# Binder mutations against an NlpC/P60 domain-containing protein

The target is a bacterial NlpC/P60 domain-containing protein.

Target sequence: MPAEIIISEAVTPEAVVTEARGWLGVPWRHQGRTRSGIDCVGLVVCVARALHLSDYDSTGYSRRAQGQGFVEHFRGNMDGIAILEARPGDVIVFADQAYPCHCGFLTERLGHPHLLHAHATRRQVIEEPYAGEWPEKIKFAFRFRHSGS

Starting minibinder sequence: QDPNVTVQLFLIMWQKAKKADNEEELEKAMKEAVEEYEKRSGIKLSPEFIKSYNEFLRAVWKDHIKRKQ

Predicted complex (target, then binder):
Amino acid sequence: MPAEIIISEAVTPEAVVTEARGWLGVPWRHQGRTRSGIDCVGLVVCVARALHLSDYDSTGYSRRAQGQGFVEHFRGNMDGIAILEARPGDVIVFADQAYPCHCGFLTERLGHPHLLHAHATRRQVIEEPYAGEWPEKIKFAFRFRHSGS
Amino acid sequence: QDPNVTVQLFLIMWQKAKKADNEEELEKAMKEAVEEYEKRSGIKLSPEFIKSYNEFLRAVWKDHIKRKQ
């Protein structure tokens, strides 16, 4: 067993973004947690697992979350960040008319913010400019507890 | 530019820009956001970055306004 492969040092925001990008193109599946299918929360869970940040997982949420169950998953496993202090590698939770219903990673490409997320309608993990419907729906920001700056 | 700057400036700028009802208000909001960010952060943003950045923000805002109509 390679002793050097198990390193528990602080994970950088860059490492989070790099890991998340490794999931691009993975098919979307409700409550999916594998390379064969993943959903928005699943992407966050799988990135955390790959980086040894958390083994936590909850599949008790619904797609039409009431705000408490969906958000409580993130509050239990991550640090809440003021929205205006979010940075690449942070998880953004979006609400549609008071119901938190989606999440993804904030990233940066080509001088502009991007959203890397498992997209149900697009049927896969994508990274797209942070535009369209998402900027008006931003509700919460979260950061992995062991990620350094 | 530092990716943190790119993301954080957008979040600050959008809080102001989403309240704009016309292009004059939008331009004022974007200028104020850059000035506020530079003052708080101590970072000086290049004119080239600001120009490209504002073009992106205008596109986001125009789509937002169309969705509200």

All structures and binding effects here are computed, not measured.

## Round 1

Problem: How does the starting binder respond to N4->D in helix 1 and H64->Y in helix 3?

Solution: Predicted affinity rises, and this variant becomes the reference, the best design so far and the base for further mutations. D4 keeps asparagine's contact with target R87 and adds a complementary charge. Y64 rests against target E136, which histidine only grazes. Either mutation could be responsible.

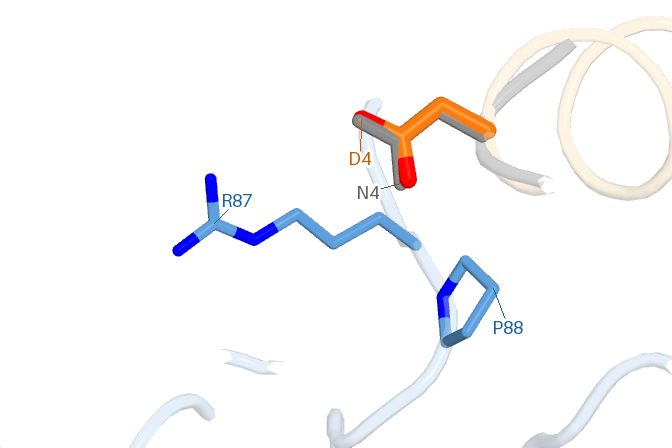
N4->D beside target R87 and P88, with the old side chain gray, the new one orange and target residues blue. In every panel, a dashed line is a polar contact in that particular model; some don't hold up in repeat predictions, and the text doesn't count them.

## Round 2

Problem: What follows from V7->I and F10->L, both in binder helix 1?

Solution: The variant is predicted to bind far worse and is discarded. In the reference, V7 nestles against target R87, P88, L106 and P113, while F10 meets target P113, Y130 and P135. The variant cannot be placed reliably. Both replacements are hydrophobic, suggesting that shape matters on this largely nonpolar patch.

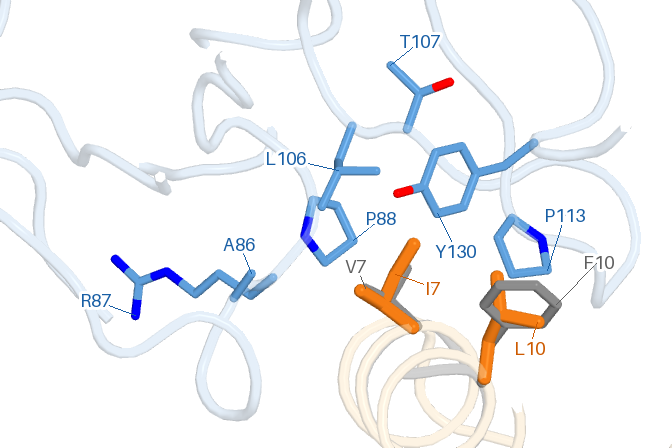
V7->I and F10->L among target R87, P88, L106, P113 and Y130.

## Round 3

Problem: How does the binder fare with F10->I and, in helix 3, S52->T?

Solution: Predicted affinity falls sharply, so the reference stands. The new bound arrangement is uncertain. Since S52 only brushes target H112, the likelier cause is losing the flat F10 ring, which suits the target's proline and tyrosine rings.

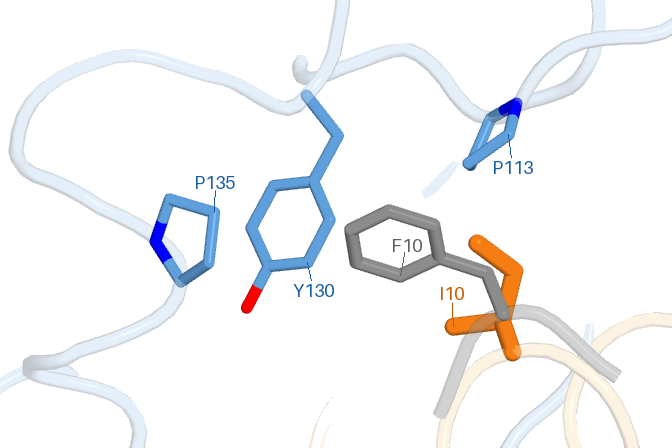
F10->I laid onto the reference pose, near target P113, Y130 and P135.

## Round 4

Problem: What do I12->F in binder helix 1 and F56->L in helix 3 do?

Solution: The pair is computed to be strongly unfavorable and is dropped. F12 reaches target L84 better than isoleucine does, but where F56 covers target H112, P113 and P129, leucine retains only H112. Binder F10 also loses contact with target P135, and binder W14 loses its hydrogen bond to that residue's backbone, suggesting a wider disturbance.

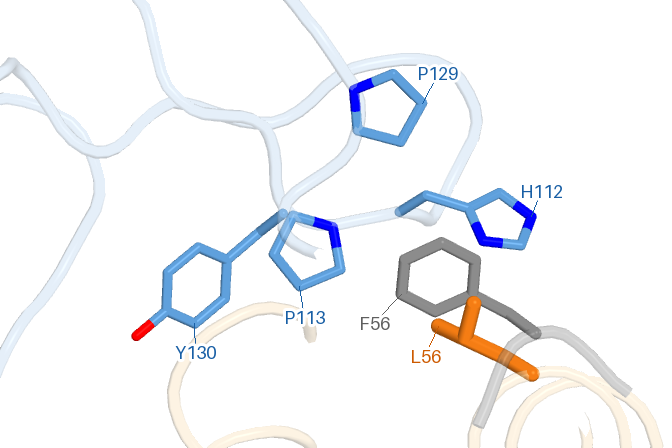
F56->L beside target H112, P113, P129 and Y130.

## Round 5

Problem: What happens when binder helix 3 receives F56->S and D63->N?

Solution: This is a much poorer predicted binder, and neither mutation stays. S56 hydrogen-bonds to target H112 but gives up the ring's broad packing. D63 skims target G132, whereas N63 has no lasting contact. Lost packing, the removed charge or both may contribute.

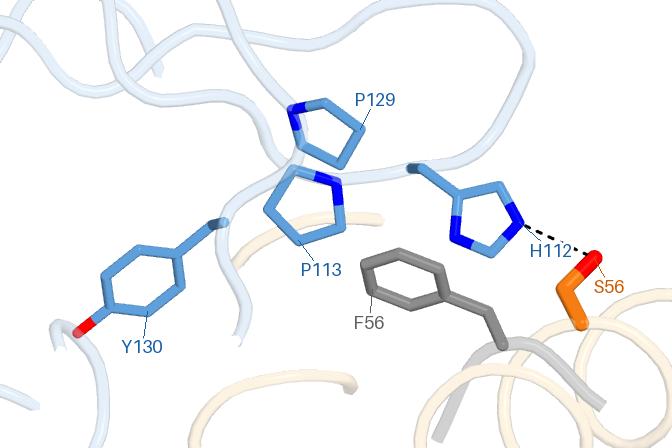
F56->S with target H112, P113, P129 and Y130.

## Round 6

Problem: How does T6->H in binder helix 1 combine with F56->L?

Solution: The combination is expected to reduce affinity greatly and is set aside. T6 touches target E108, G111 and H112; histidine trades the H112 contact for a hydrogen bond to the G111 backbone. L56 again misses target P113 and P129, a plausible cause shared with round 4.

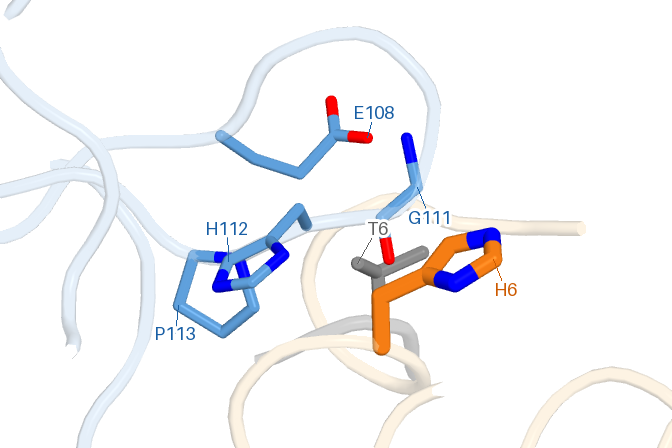
T6->H near target E108, G111, H112 and P113.

## Round 7

Problem: What is the effect of F56->N and Y64->D in binder helix 3?

Solution: Predicted affinity is about unchanged, and the reference remains. N56 replaces ring packing with a hydrogen bond to target H112, while D64 puts a negative charge near target E136. Helix 1 contacts also shift: binder Q8, for example, gains a hydrogen bond to the target A86 backbone, and binder F10 exchanges target P135 for H112. This may compensate, but the contacts do not clearly explain the tolerance.

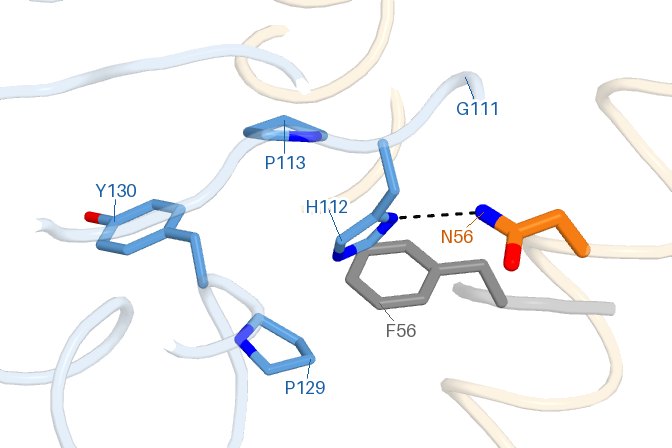
F56->N among target G111, H112, P113, P129 and Y130.

## Round 8

Problem: How do D4->T in binder helix 1 and L57->Q in helix 3 compare with the reference?

Solution: The pair is computed to be roughly neutral and is not retained. T4 still contacts target R87, suggesting that a negative charge is optional here. Neither L57 nor Q57 steadily engages the target. Binder V7 and L11 lose contact with target P113 and A86, respectively, at no evident net cost.

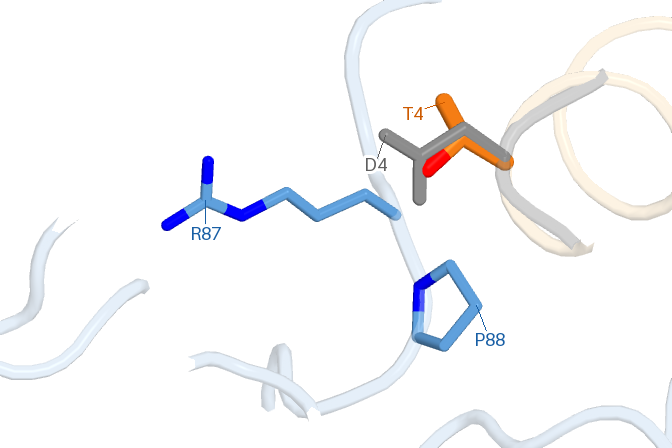
D4->T next to target R87 and P88.

## Round 9

Problem: What results from F10->T together with R67->Y near the binder's C-terminus?

Solution: Predicted affinity falls steeply, leaving the reference in place. Binder R67 forms a salt bridge with target E136, hydrogen-bonds to the G132 backbone and lies against G132 and E133. The variant lacks both that charge and the F10 ring, and has no dependable bound model. Either loss could matter.

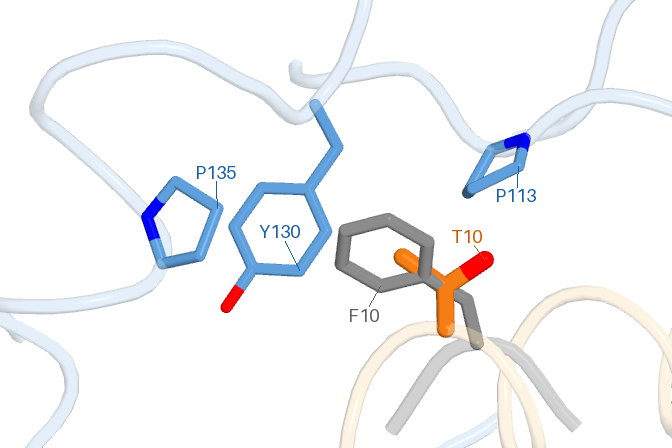
F10->T facing target P113, Y130 and P135.

## Round 10

Problem: What do F10->S and Q15->H in helix 1 mean for the binder?

Solution: It is predicted to bind much worse, so both are dropped. Its position on the target is unresolved. Q15 has only marginal contact with target L84 in the reference, so suspicion falls on the small, polar serine, which cannot cover the same surface as phenylalanine.

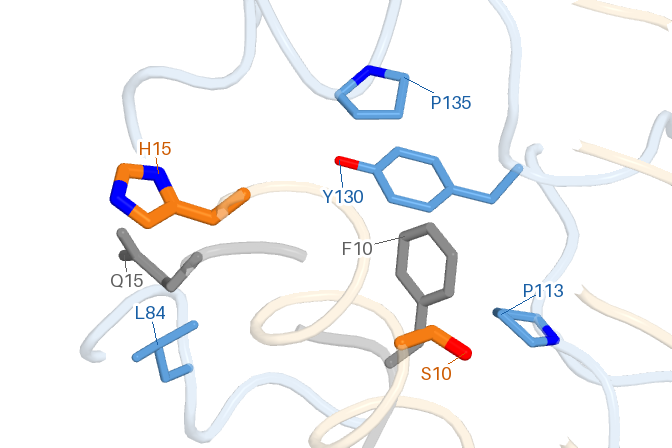
F10->S and Q15->H with target L84, P113, Y130 and P135.

## Round 11

Problem: How do V60->A and R67->Y, both in binder helix 3, perform?

Solution: They are computed to be highly unfavorable and are not kept. A60 still touches target A131, though with a smaller side chain. Y67 contacts target E133 but loses arginine's salt bridge and hydrogen bond, and binder W14 loses its hydrogen bond to target P135. These losses may outweigh a new contact between binder L11 and target L84.

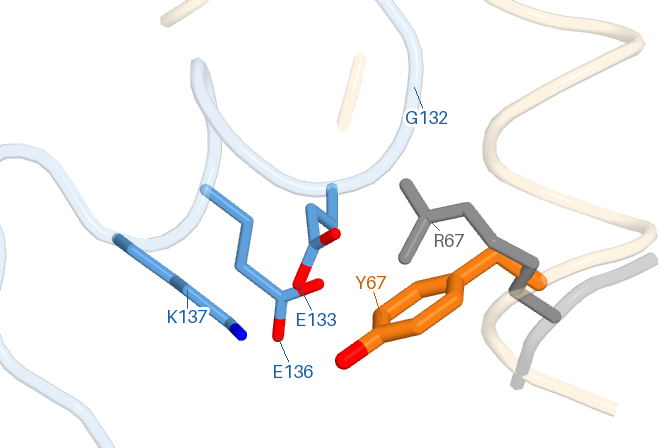
R67->Y near target G132, E133, E136 and K137.

## Round 12

Problem: What happens with I12->L and W14->F in binder helix 1?

Solution: The variant is predicted to bind better and becomes the reference. L12 settles against target L84, which isoleucine hardly reaches. F14 gives up tryptophan's hydrogen bond to the target P135 backbone but lies against both P135 and E136. Binder Q8 gains contact with target E85 and a hydrogen bond to the A86 backbone, as binder L11 leaves A86. A closer overall fit is plausible, though neither mutation is tested alone.

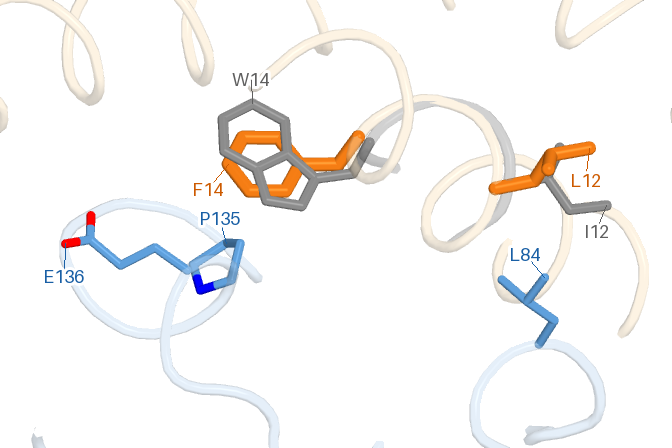
W14->F and I12->L beside target L84, P135 and E136.

## Round 13

Problem: How does the binder respond to P3->N and F10->M in helix 1?

Solution: A far poorer predicted binder results, and the reference holds. P3 ordinarily contacts target E108, but the variant's contacts cannot be assigned with confidence. Methionine is hydrophobic yet flexible, and the outcome fits a preference for a rigid ring at position 10.

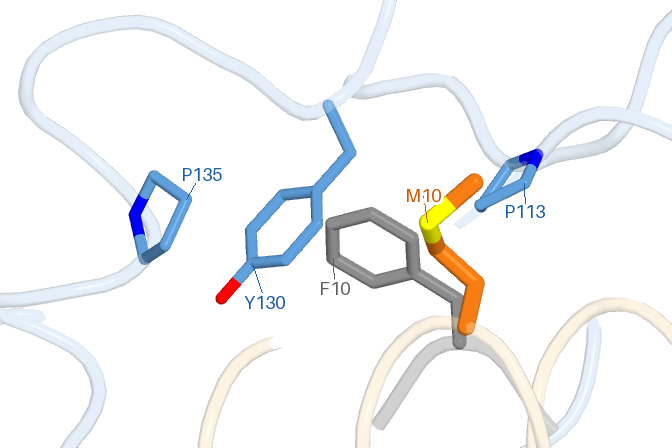
F10->M alongside target P113, Y130 and P135.

## Round 14

Problem: What follows from D4->S in binder helix 1 and F56->Y in helix 3?

Solution: Predicted affinity stays about level, so neither is adopted. Y56 keeps a ring against target H112 and P113, loses P129, and hydrogen-bonds to the P113 and Y130 backbones. S4 only grazes target R87 and P88. The mutations may each be neutral or may offset one another.

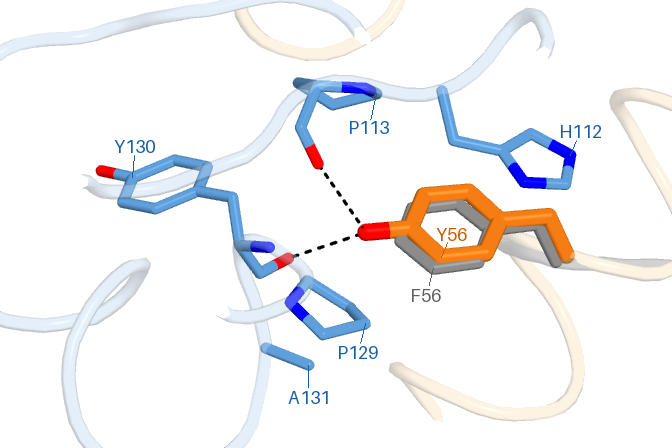
F56->Y among target H112, P113, P129, Y130 and A131.

## Round 15

Problem: What is the effect of T6->Y and F14->K in binder helix 1?

Solution: They are expected to reduce affinity severely and are discarded. No trustworthy bound arrangement emerges. Tyrosine may be too bulky for threonine's place by target E108, G111 and H112, while lysine removes the ring that covers target P135 and E136.

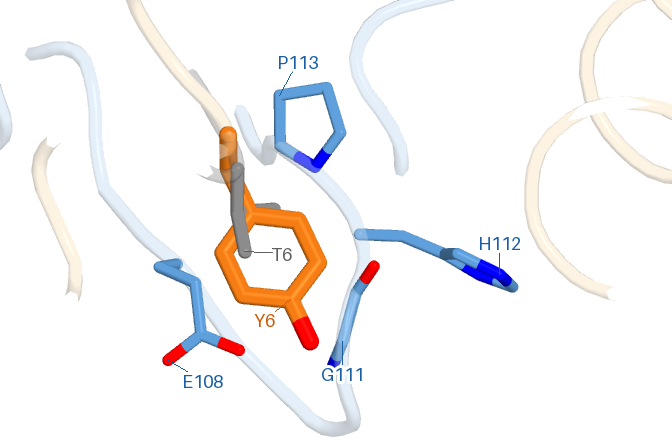
T6->Y laid onto the reference pose, near target E108, G111, H112 and P113.

## Round 16

Problem: How does the binder fare with D4->W in helix 1 and V60->Q in helix 3?

Solution: Predicted affinity falls, and the reference is retained. W4 extends beyond target R87 to P88 and S149, and Q60 still meets target A131. However, binder F56 loses target P129, and binder R67 loses target E133. The larger side chains may unsettle helix 3.

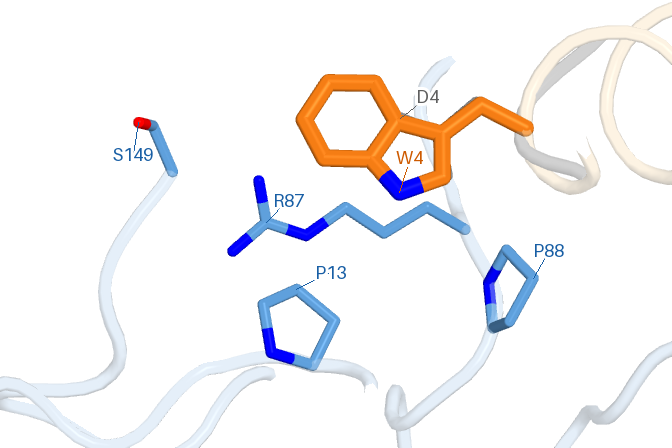
D4->W with target P13, R87, P88 and S149.

## Round 17

Problem: What does D4->T do when paired with F49->E in binder helix 3?

Solution: The pair is expected to enhance affinity, and both enter the reference. T4 maintains contact with target R87. F49 only brushes target G111, E49 has no stable target contact, and binder R67 loses target E133. These contacts do not explain the gain. Round 8 also includes D4->T and is neutral, which hints at a role for F49->E without isolating it.

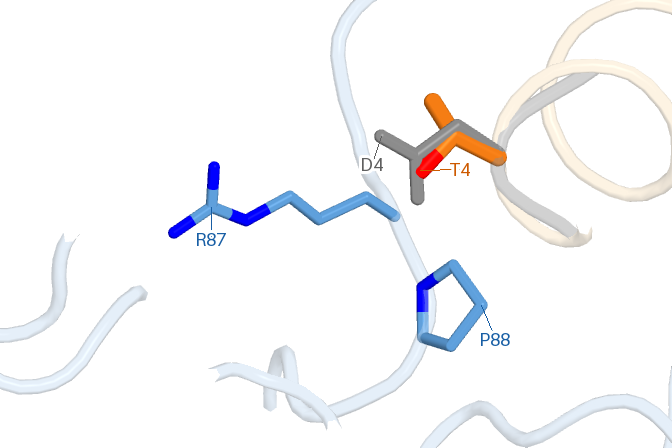
D4->T beside target R87 and P88.

## Round 18

Problem: What results from Y53->N and A59->P in binder helix 3?

Solution: The variant is predicted to bind about equally well, and the reference stays. N53 loses tyrosine's faint touch on target G111, and position 59 has no steady contact before or after. Binder F56 gains target Y130, and binder V60 gains target P135. Proline often disrupts helices, but no net penalty appears here.

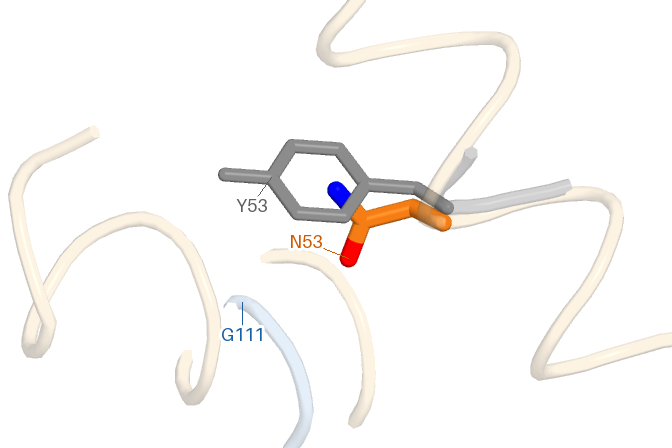
Y53->N near target G111.

## What the target wants from a binder

The best design comes from round 17 and is predicted to bind far better than the start, with a confidently modelled interface. Its net mutations are N4->T, I12->L, W14->F, F49->E and H64->Y.

Final sequence: QDPTVTVQLFLLMFQKAKKADNEEELEKAMKEAVEEYEKRSGIKLSPEEIKSYNEFLRAVWKDYIKRKQ

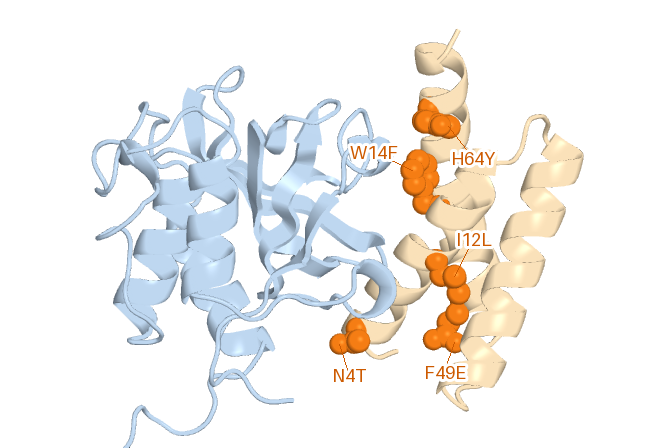
The final complex, with the target pale blue, the binder pale orange and side chains that differ from the start as orange spheres.

In binder helix 1, the predictions favor phenylalanine at position 10, against target P113, Y130 and P135. Every replacement accompanies a large fall in predicted affinity, though always alongside another mutation. They also favor compact T6 and V7, and L12 with F14 against target L84 and P135. Binder Q8 supplies hydrogen bonds to the target backbone, while position 4 accepts small polar side chains beside target R87.

In binder helix 3, the predictions favor phenylalanine or tyrosine at position 56 over target H112 and P113, valine at 60 against target A131, and arginine at 67 pairing with target E136. Binder Y64 also meets E136, although the neutral N56 and D64 variant suggests that rings at 56 and 64 are not indispensable.

The predictions argue against leucine or serine at binder position 56, bulky rings at 4 or 6, lysine at 14, alanine or glutamine at 60, and tyrosine at 67. Each of these cautions rests on paired mutations.